The starting design is a 126-residue nanobody (VHH) directed at the CRISPR-associated endoribonuclease Cas2 from Rhabdonatronobacter sediminivivens. All structures and outcomes here are computed by a model, and none is measured.

Target sequence: MAQRLLHVICYDISASRIRGRVAARLEARGVRVQRSVYELWLTTAQARRLGKELSGMLAPGDSLRIYPLSNRSLDRVQTKGPGLAPRALGDVLLF

Starting design: QVQLVESGGGLVQAGGSLRLSCAASGRTFRAYEMGWFRQAQGKEREFVATIDNFDSSAYYTNSVKGRFTISRDDATNTVYLQMNSLKPEDTAIYYCAAHRPSGPYPATRPEDYSYWGQGTQVTVSS

Co-folded model of the target and the binder:
């Protein structure tokens, strides 16, 4: 089975309907770490397919970046501040 | 918290087939990588199969490859294990498990999984 890498996915999307659809797609499969930033564990092939899918949803002027992190780079990531507010309904919604 | 409920276990003769189901409660089933584990009497729980949440890519322990198939249906929040060509060595309690993907490899250790079902017994007679 191909190795997965952590991918950091960032977007800048103007229209709230498009932004909501992109966020929903990413939230279903990953972890939201900033307002418009997600982390997903994906193989290279999976990341390429996701990139094509999301790109097809964007309007002119919107942008998307997908950064694969090697394990070595991941070990060097720094986290500062309190992070996102707790997702109060995440575990509850699973009931 | 996720609740998982297995069904479909039973008694079957060697060479037979069974299909296990695992129903998950919750609206975020799509966020979970799902797995099957089994525990034979007197042994530790061992990995059987896992299926990712992105494109349903599956990974199997060697002893079940070609005989077992894991699948998932995100519309019904259900994961399945189709078990063909069953052997007496497959006798065990089978557990469904779930976790959010968090590393570079398929999760194959019980410690990698956050939520577990209560198990369903599979008994294969010779």
């Amino acid at each position: 089975m191909a190795q997965r890498l952590l991918h950091v996915i960032c977007y800048d999307i103007s229209a709230s309907r498009i932004r909501g659809r992109v966020a929903a797609r990413l939230e279903a499969r990953g972890v939201r770490v900033q307002r418009s930033v997600y982390e997903l564990w994906l193989t290279t092939a999976q990341a390429r397919r996701l990139g094509k899918e999301l790109s097809g949803m964007l309007a002119p002027g919107d942008s998307l970046r997908i950064y694969p992190l090697s394990n070595r780079s991941l070990d060097r990531v720094q986290t500062k501040g309190p992070g996102l507010a707790p997702r109060a309904l995440g575990d509850v919604l699973l009931f | 918290q996720v609740q998982l409920v297995e069904s479909g276990g039973g008694l079957v003769q060697a060479g037979g087939s069974l299909r296990l189901s695992c129903a998950a409660s919750g609206r975020t089933f799509r966020a979970y990588e799902m797995g099957w584990f089994r525990q034979a009497q007197g042994k530790e729980r061992e990995f059987v199969a896992t299926i990712d949440n992105f494109d349903s890519s599956a990974y199997y322990t060697n002893s079940v490859k070609g005989r077992f198939t894991i699948s998932r249906d995100d519309a019904t929040n259900t994961v399945y294990l189709q078990m063909n060509s069953l052997k007496p060595e497959d006798t065990a309690i089978y557990y469904c498990a779930a976790h959010r993907p968090s590393g570079p490899y398929p999760a194959t250790r019980p410690e990698d999984y956050s939520y577990w079902g209560q198990g369903t017994q599979v008994t294969v007679s010779s």

Residues are numbered sequentially along each chain, not by an antibody scheme. In CDR1, binder E33 forms a salt bridge with target R4. In CDR2, F54 lies against target R29, L42, Q46 and L50, while D52 and D55 hydrogen-bond to target Q46 and D55 also pairs with target R49. CDR3 runs along the target's N-terminus and the strand carrying W41.

Each step edits the parent sequence, meaning the best design so far, and is compared with it. Edited positions always belong to the binder.

Q: What does E33->D do in CDR1?

A: It is predicted to leave binding about the same. Aspartate is one methylene shorter than glutamate but still forms the salt bridge with target R4. The edit is not kept.

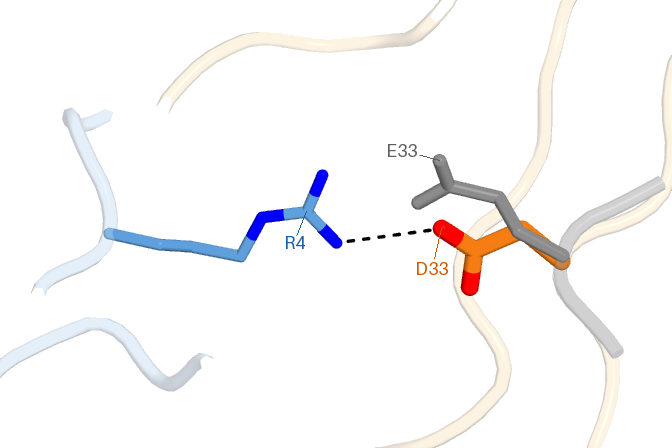
E33->D beside target R4, with the old side chain in gray, the new one in orange and the target in blue. Dashes in these pictures mark polar contacts in a single prediction; some don't hold up in repeat predictions, and the text doesn't count them.

Q: How does Y105->R fare in CDR3?

A: Predicted binding hardly changes, so the parent sequence stays. Arginine rests against target Q3 as tyrosine does, which suggests that this contact needs no aromatic ring.

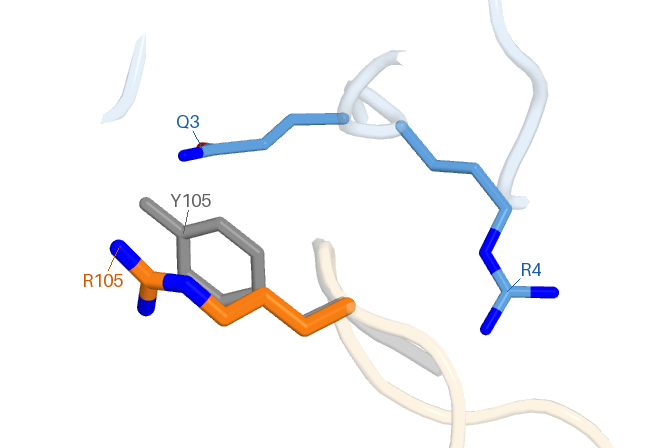
Y105->R with target Q3 and R4.

Q: What comes of R30->K + Y32->D + S57->R?

A: The variant is predicted to bind about as tightly and is set aside. In CDR1, R30 sits near the like charge of target R29, whereas K30 leans on target A28. Position 32 makes no lasting contact either way, and CDR2 position 57 goes from grazing target Q46 to grazing A2 and T43. Binder N53 and D74 pick up polar contacts with target R29, without evident benefit.

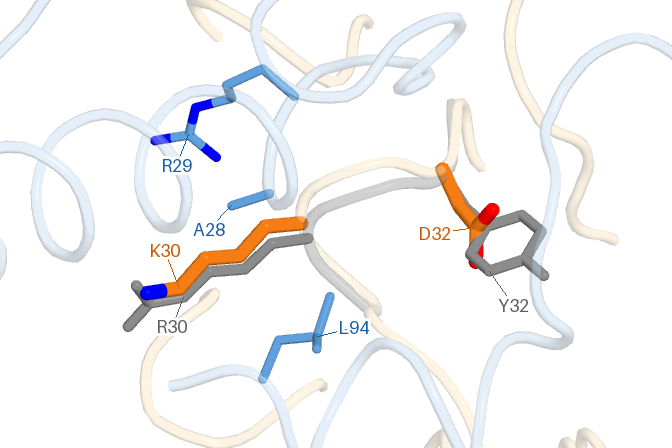
R30->K + Y32->D with target A28, R29 and L94.

Q: What happens with P104->Y in CDR3?

A: No real change in binding is predicted, and the edit is dropped. Tyrosine preserves proline's backbone hydrogen bond with target R4 and its contact with W41, while reaching target Q3, L5 and N71 too. However, the pose shifts and binder R100 loses its hydrogen bond to the backbone of target G30, so gains and losses may cancel.

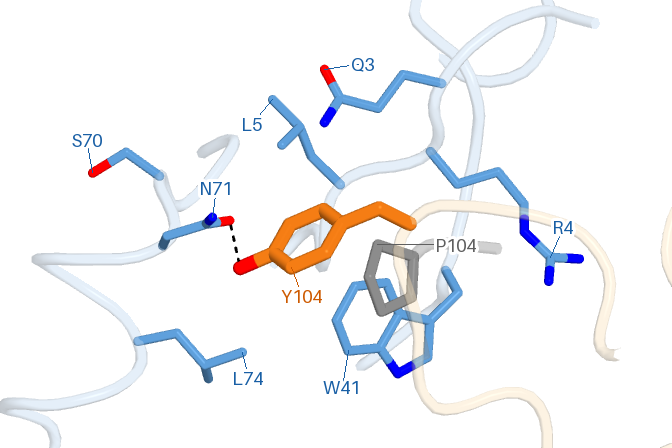
P104->Y among target Q3, R4, L5, W41 and N71.

Q: What is the effect of D52->N in CDR2?

A: Predicted binding stays level, and D52 remains. Its hydrogen bond to target Q46 gives way to glancing contact with R4 and Q46, so that bond seems dispensable in this parent sequence.

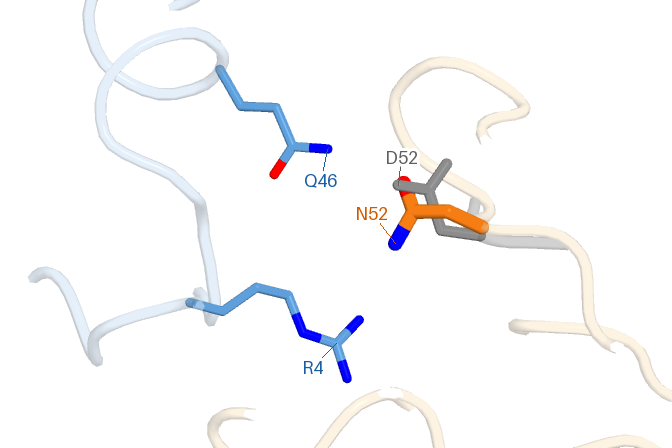
D52->N with target R4 and Q46.

Q: How does Y105->F compare?

A: It is predicted to bind much like the parent sequence and is not retained. The ring still meets target Q3 without its hydroxyl. New backbone hydrogen bonds, from F105 to target R4 and from binder R30 and N53 to target R29, bring no clear advantage.

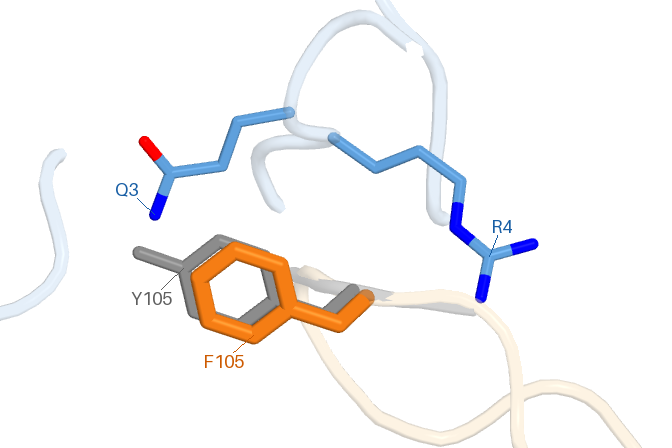
Y105->F with target Q3 and R4.

Q: What follows from R27->G + R100->N + P106->I?

A: The set is predicted neither to strengthen nor to weaken binding, and it is left behind. CDR1 position 27 has no stable contact before or after. In CDR3, N100 gives up arginine's hydrogen bond to target G30, and I106 lies on target R4 instead of M1. The nanobody repositions and its F54 backbone bonds to target R25, which may compensate.

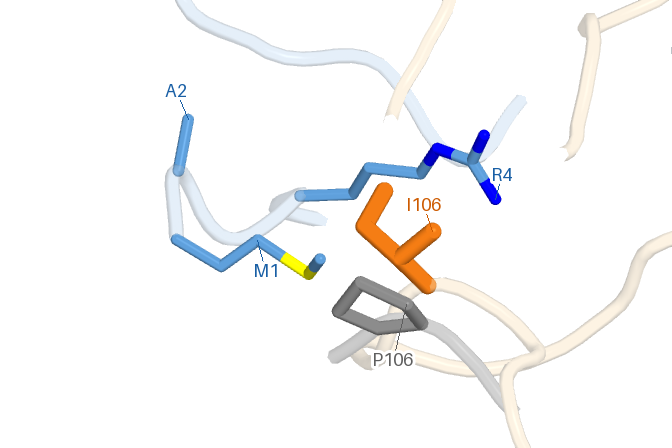
P106->I with target M1, A2 and R4.

Q: What about F29->H + E33->D + Y105->M?

A: Predicted binding is again similar, so nothing carries forward. The pose moves, yet D33 holds the salt bridge with target R4 and methionine takes over the contact with target Q3. CDR1 position 29 engages the target with neither side chain.

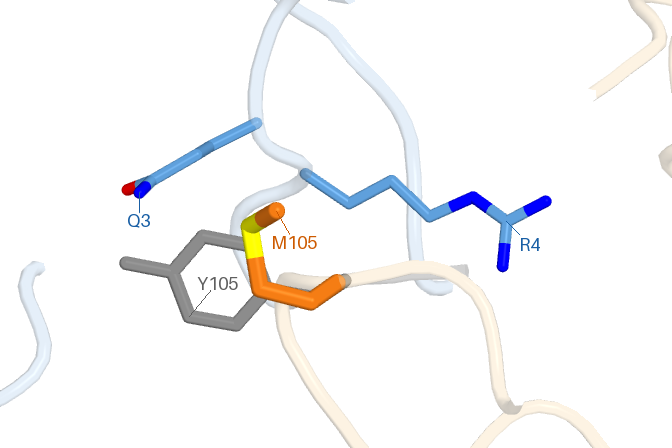
Y105->M with target Q3 and R4.

Q: What does T28->N + E111->G do?

A: It makes little difference to predicted binding and is not adopted. Neither T28 in CDR1 nor E111 in CDR3 has a persistent target contact. G111 has none either, and N28 only brushes target E27 and A28.

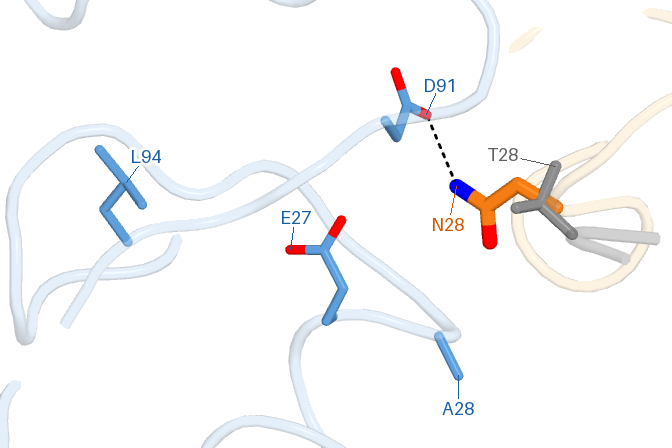
T28->N with target E27, A28, D91 and L94.

Q: How does N53->Y + S57->Q fare in CDR2?

A: The pair is predicted to strengthen binding and enters the parent sequence. N53 only skims target A28 and R29, but Y53 lies against R29 and hydrogen-bonds to the backbone of target W41. Tyrosine suits such a spot, with a flat ring for arginine's long side chain and a hydroxyl that can reach a strand.

The pose shifts, settling binder R30 on target A28 and binder A31 on target R29. Q57 loses serine's faint touch on target Q46 and forms no firm contact. Y53 is thus the likelier contributor, though neither edit is tested alone.

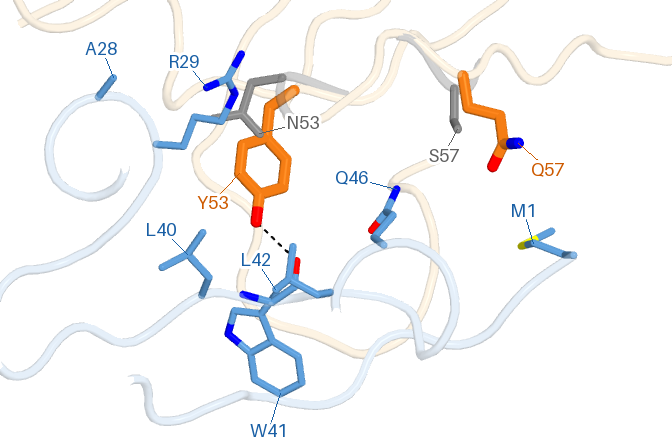
N53->Y + S57->Q with target M1, A28, R29, W41 and Q46.

Q: What is the result of D52->T + Y53->I + F54->L?

A: This variant is predicted to bind more weakly and is discarded. It has no reliable pose, so its contacts cannot be read. The edits remove the acid that now pairs with target R4 and bonds to Q46, along with both rings lying on target R29. Smaller, branched side chains probably cover this surface less well, but the losses cannot be separated.

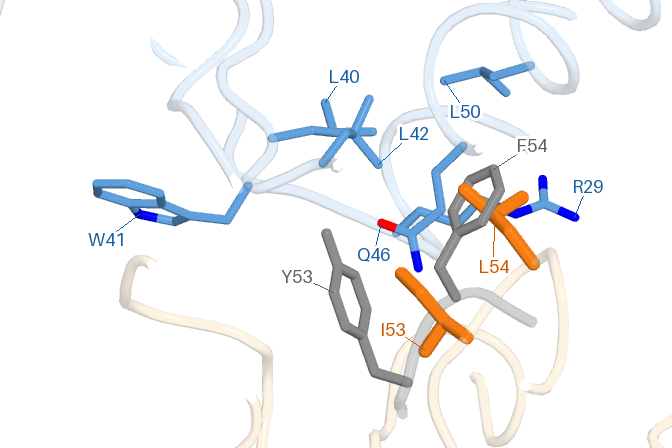
Y53->I + F54->L with target R29, W41, L42, Q46 and L50.

Q: What does E33->D do in the current parent sequence?

A: Here it is predicted to strengthen binding, and it is kept. The salt bridge with target R4 persists, and binder Y53 now touches R4 as well. The same edit is neutral in the starting design, so the shorter acid may fit better only with Y53 nearby or in the shifted pose.

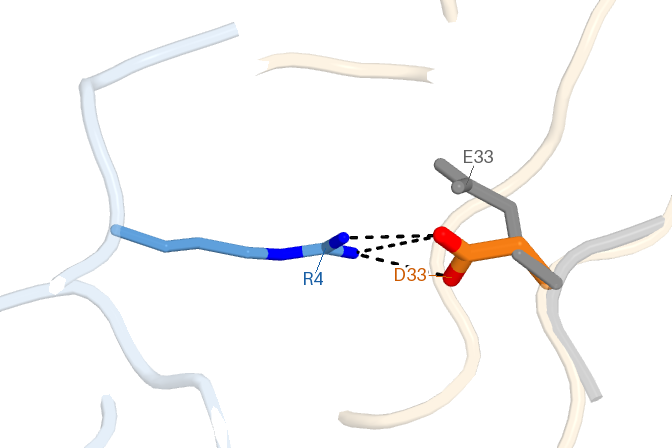
E33->D beside target R4.

Q: What comes of T28->W + R30->Y + F54->I?

A: Weaker binding is predicted, and the parent sequence stands. W28 finds a contact with target L89, Y30 firms up a light one with target A28, and binder Y53, D74 and R100 gain polar contacts with target R29. I54 still meets target R29, L42 and Q46 but falls short of L50. Losing phenylalanine's reach into this partly hydrophobic patch is a plausible cause, though not an isolated one.

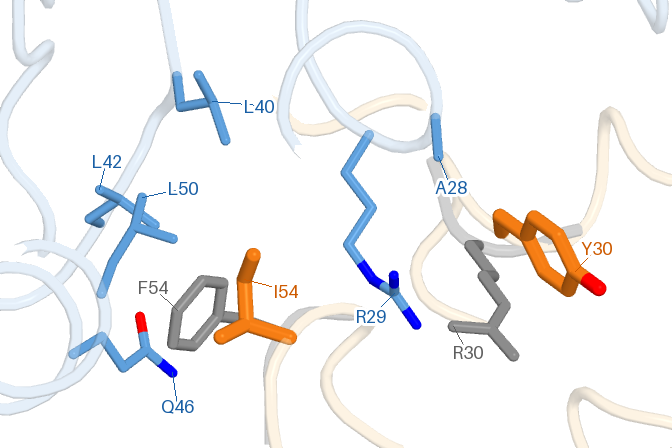
R30->Y + F54->I with target A28, R29, L42, Q46 and L50.

Q: How about F54->R + P104->I?

A: The pair is predicted to weaken binding greatly and is rejected. No trustworthy pose emerges. Arginine would bring a positive charge to the patch formed by target L42, L50 and R29, an unpromising match. Isoleucine replaces the proline that touches target Q3 and bonds to the R4 backbone. Since position 104 tolerates tyrosine in the starting design, suspicion leans toward R54, but either edit could be responsible.

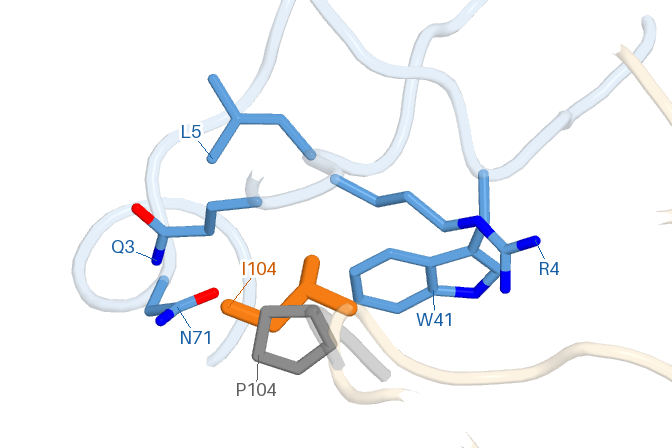
P104->I, laid onto the earlier design's pose, with target Q3, R4, L5, W41 and N71.

Q: What happens with R27->V + D33->R + Y105->L?

A: The variant is predicted to bind far more weakly, and it goes no further. Without a dependable pose, only the old contacts offer clues: R27 now rests on target L89, D33 pairs with target R4, and Y105 lies on target Q3. Positions 27 and 105 accept other side chains in earlier steps, so the likeliest problem is the charge reversal, which would set arginine against arginine.

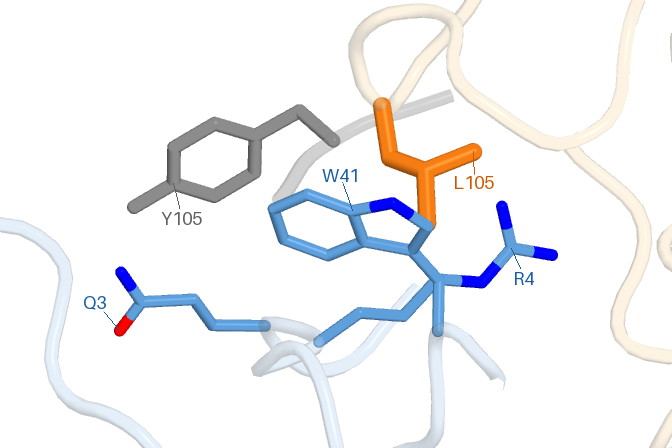
Y105->L, laid onto the earlier design's pose, with target Q3, R4 and W41.

Q: What is the effect of T28->H + A58->F + P101->W?

A: These edits are predicted to weaken binding and are not kept. H28 gains a hold on target E27, while F58 in CDR2 loses alanine's slight contact with target M1. In CDR3, P101 lies on target W41, whereas W101 meets G30, V31 and the R29 backbone.

CDR2 forms new hydrogen bonds to target A2, Q46 and R49, but binder D52 loses its salt bridge with target R4 and binder D55 lets go of target Q46. The added bulk may disturb contacts worth more than those it creates.

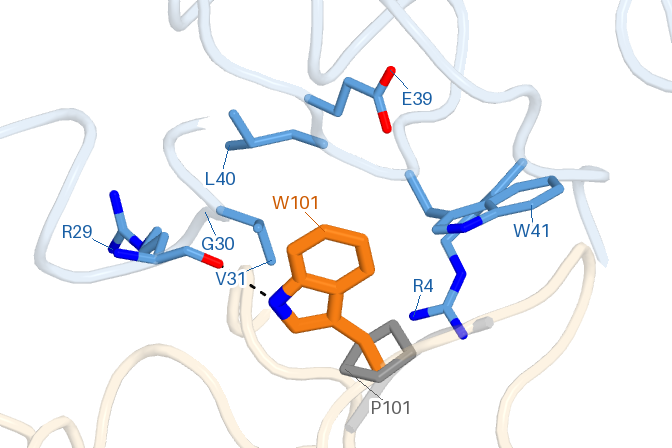
P101->W with target R29, G30, V31 and W41.

Q: What follows from D33->L + G103->E + Y105->V?

A: Much weaker binding is predicted, with no convincing pose, so the set is dropped. Leucine cannot replace aspartate's salt bridge with target R4. Glutamate adds bulk and charge where glycine passes close to target R4 and W41, and valine offers less reach toward target Q3. Any of these may matter, although both variants lacking an acid at position 33 fare poorly.

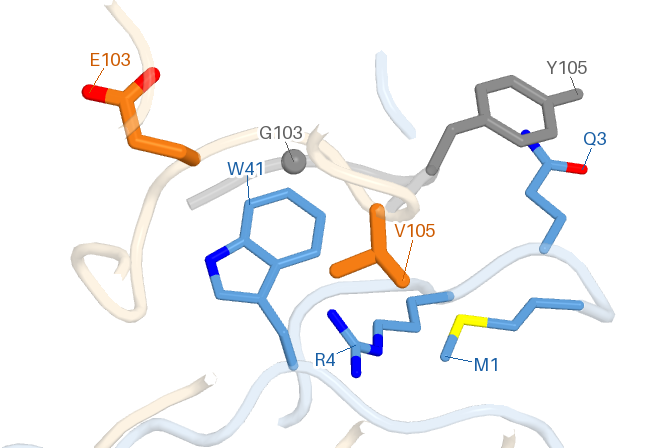
G103->E + Y105->V, laid onto the earlier design's pose, with target M1, Q3, R4 and W41.

Q: How does Y59->R + H99->T + R109->K fare?

A: The variant is predicted to bind more tightly and becomes the parent sequence. R59 in CDR2 lies on target M1 as tyrosine does, and CDR3 positions 99 and 109 make no sustained target contact before or after. Elsewhere, binder Q57 settles on target M1 and the backbones of binder G103 and Y105 bond to target R4, while Y53 loses its contact with R4. The gain may come indirectly from how the loops sit, and no single edit can be credited.

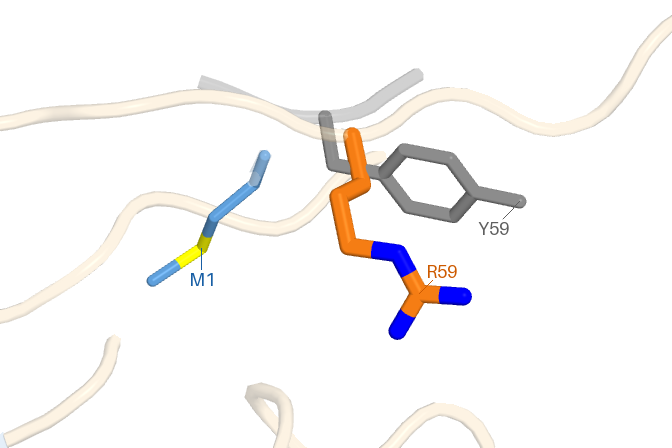
Y59->R beside target M1.

The best design overall carries E33->D + N53->Y + S57->Q + Y59->R + H99->T + R109->K. It is predicted to bind far more tightly than the starting design, although confidence in its modelled interface is only moderate.

Final design: QVQLVESGGGLVQAGGSLRLSCAASGRTFRAYDMGWFRQAQGKEREFVATIDYFDSQARYTNSVKGRFTISRDDATNTVYLQMNSLKPEDTAIYYCAATRPSGPYPATKPEDYSYWGQGTQVTVSS

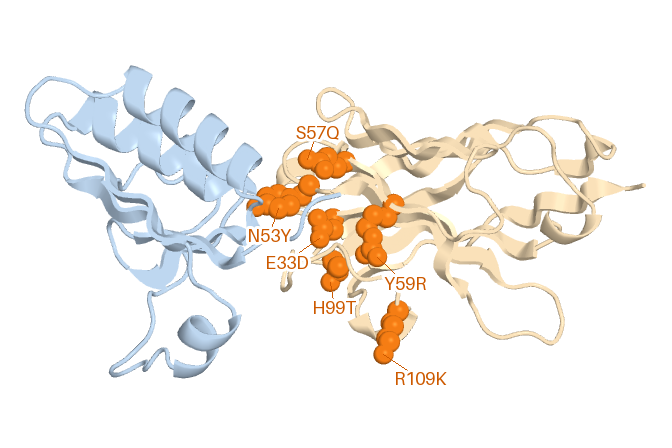
The whole final complex, with the target in pale blue, the binder in pale orange and the side chains that differ from the start as orange spheres.

For this target, the predictions favor surrounding its R4 with acids and backbone hydrogen bonds. Binder D33 and D52 supply the charge, with aspartate preferred at 33 once CDR2 is edited, and G103, P104 and Y105 supply the backbone. They also favor aromatic rings in CDR2: Y53 between target R29 and the W41 backbone, and F54 across target R29, L42, Q46 and L50. Binder D55 complements target Q46 and R49, the prolines at 101 and 104 lie on target W41, and positions 57, 59 and 106 cover target M1. Position 105 looks permissive, accepting tyrosine, phenylalanine, methionine or arginine against target Q3 in the starting design.

The predictions argue against a basic or hydrophobic residue at 33, replacing F54 with an aliphatic or positively charged side chain, and adding bulk that disturbs the CDR2 acids, though each warning rests on combined edits. Extra contacts at the margins do not by themselves strengthen predicted binding.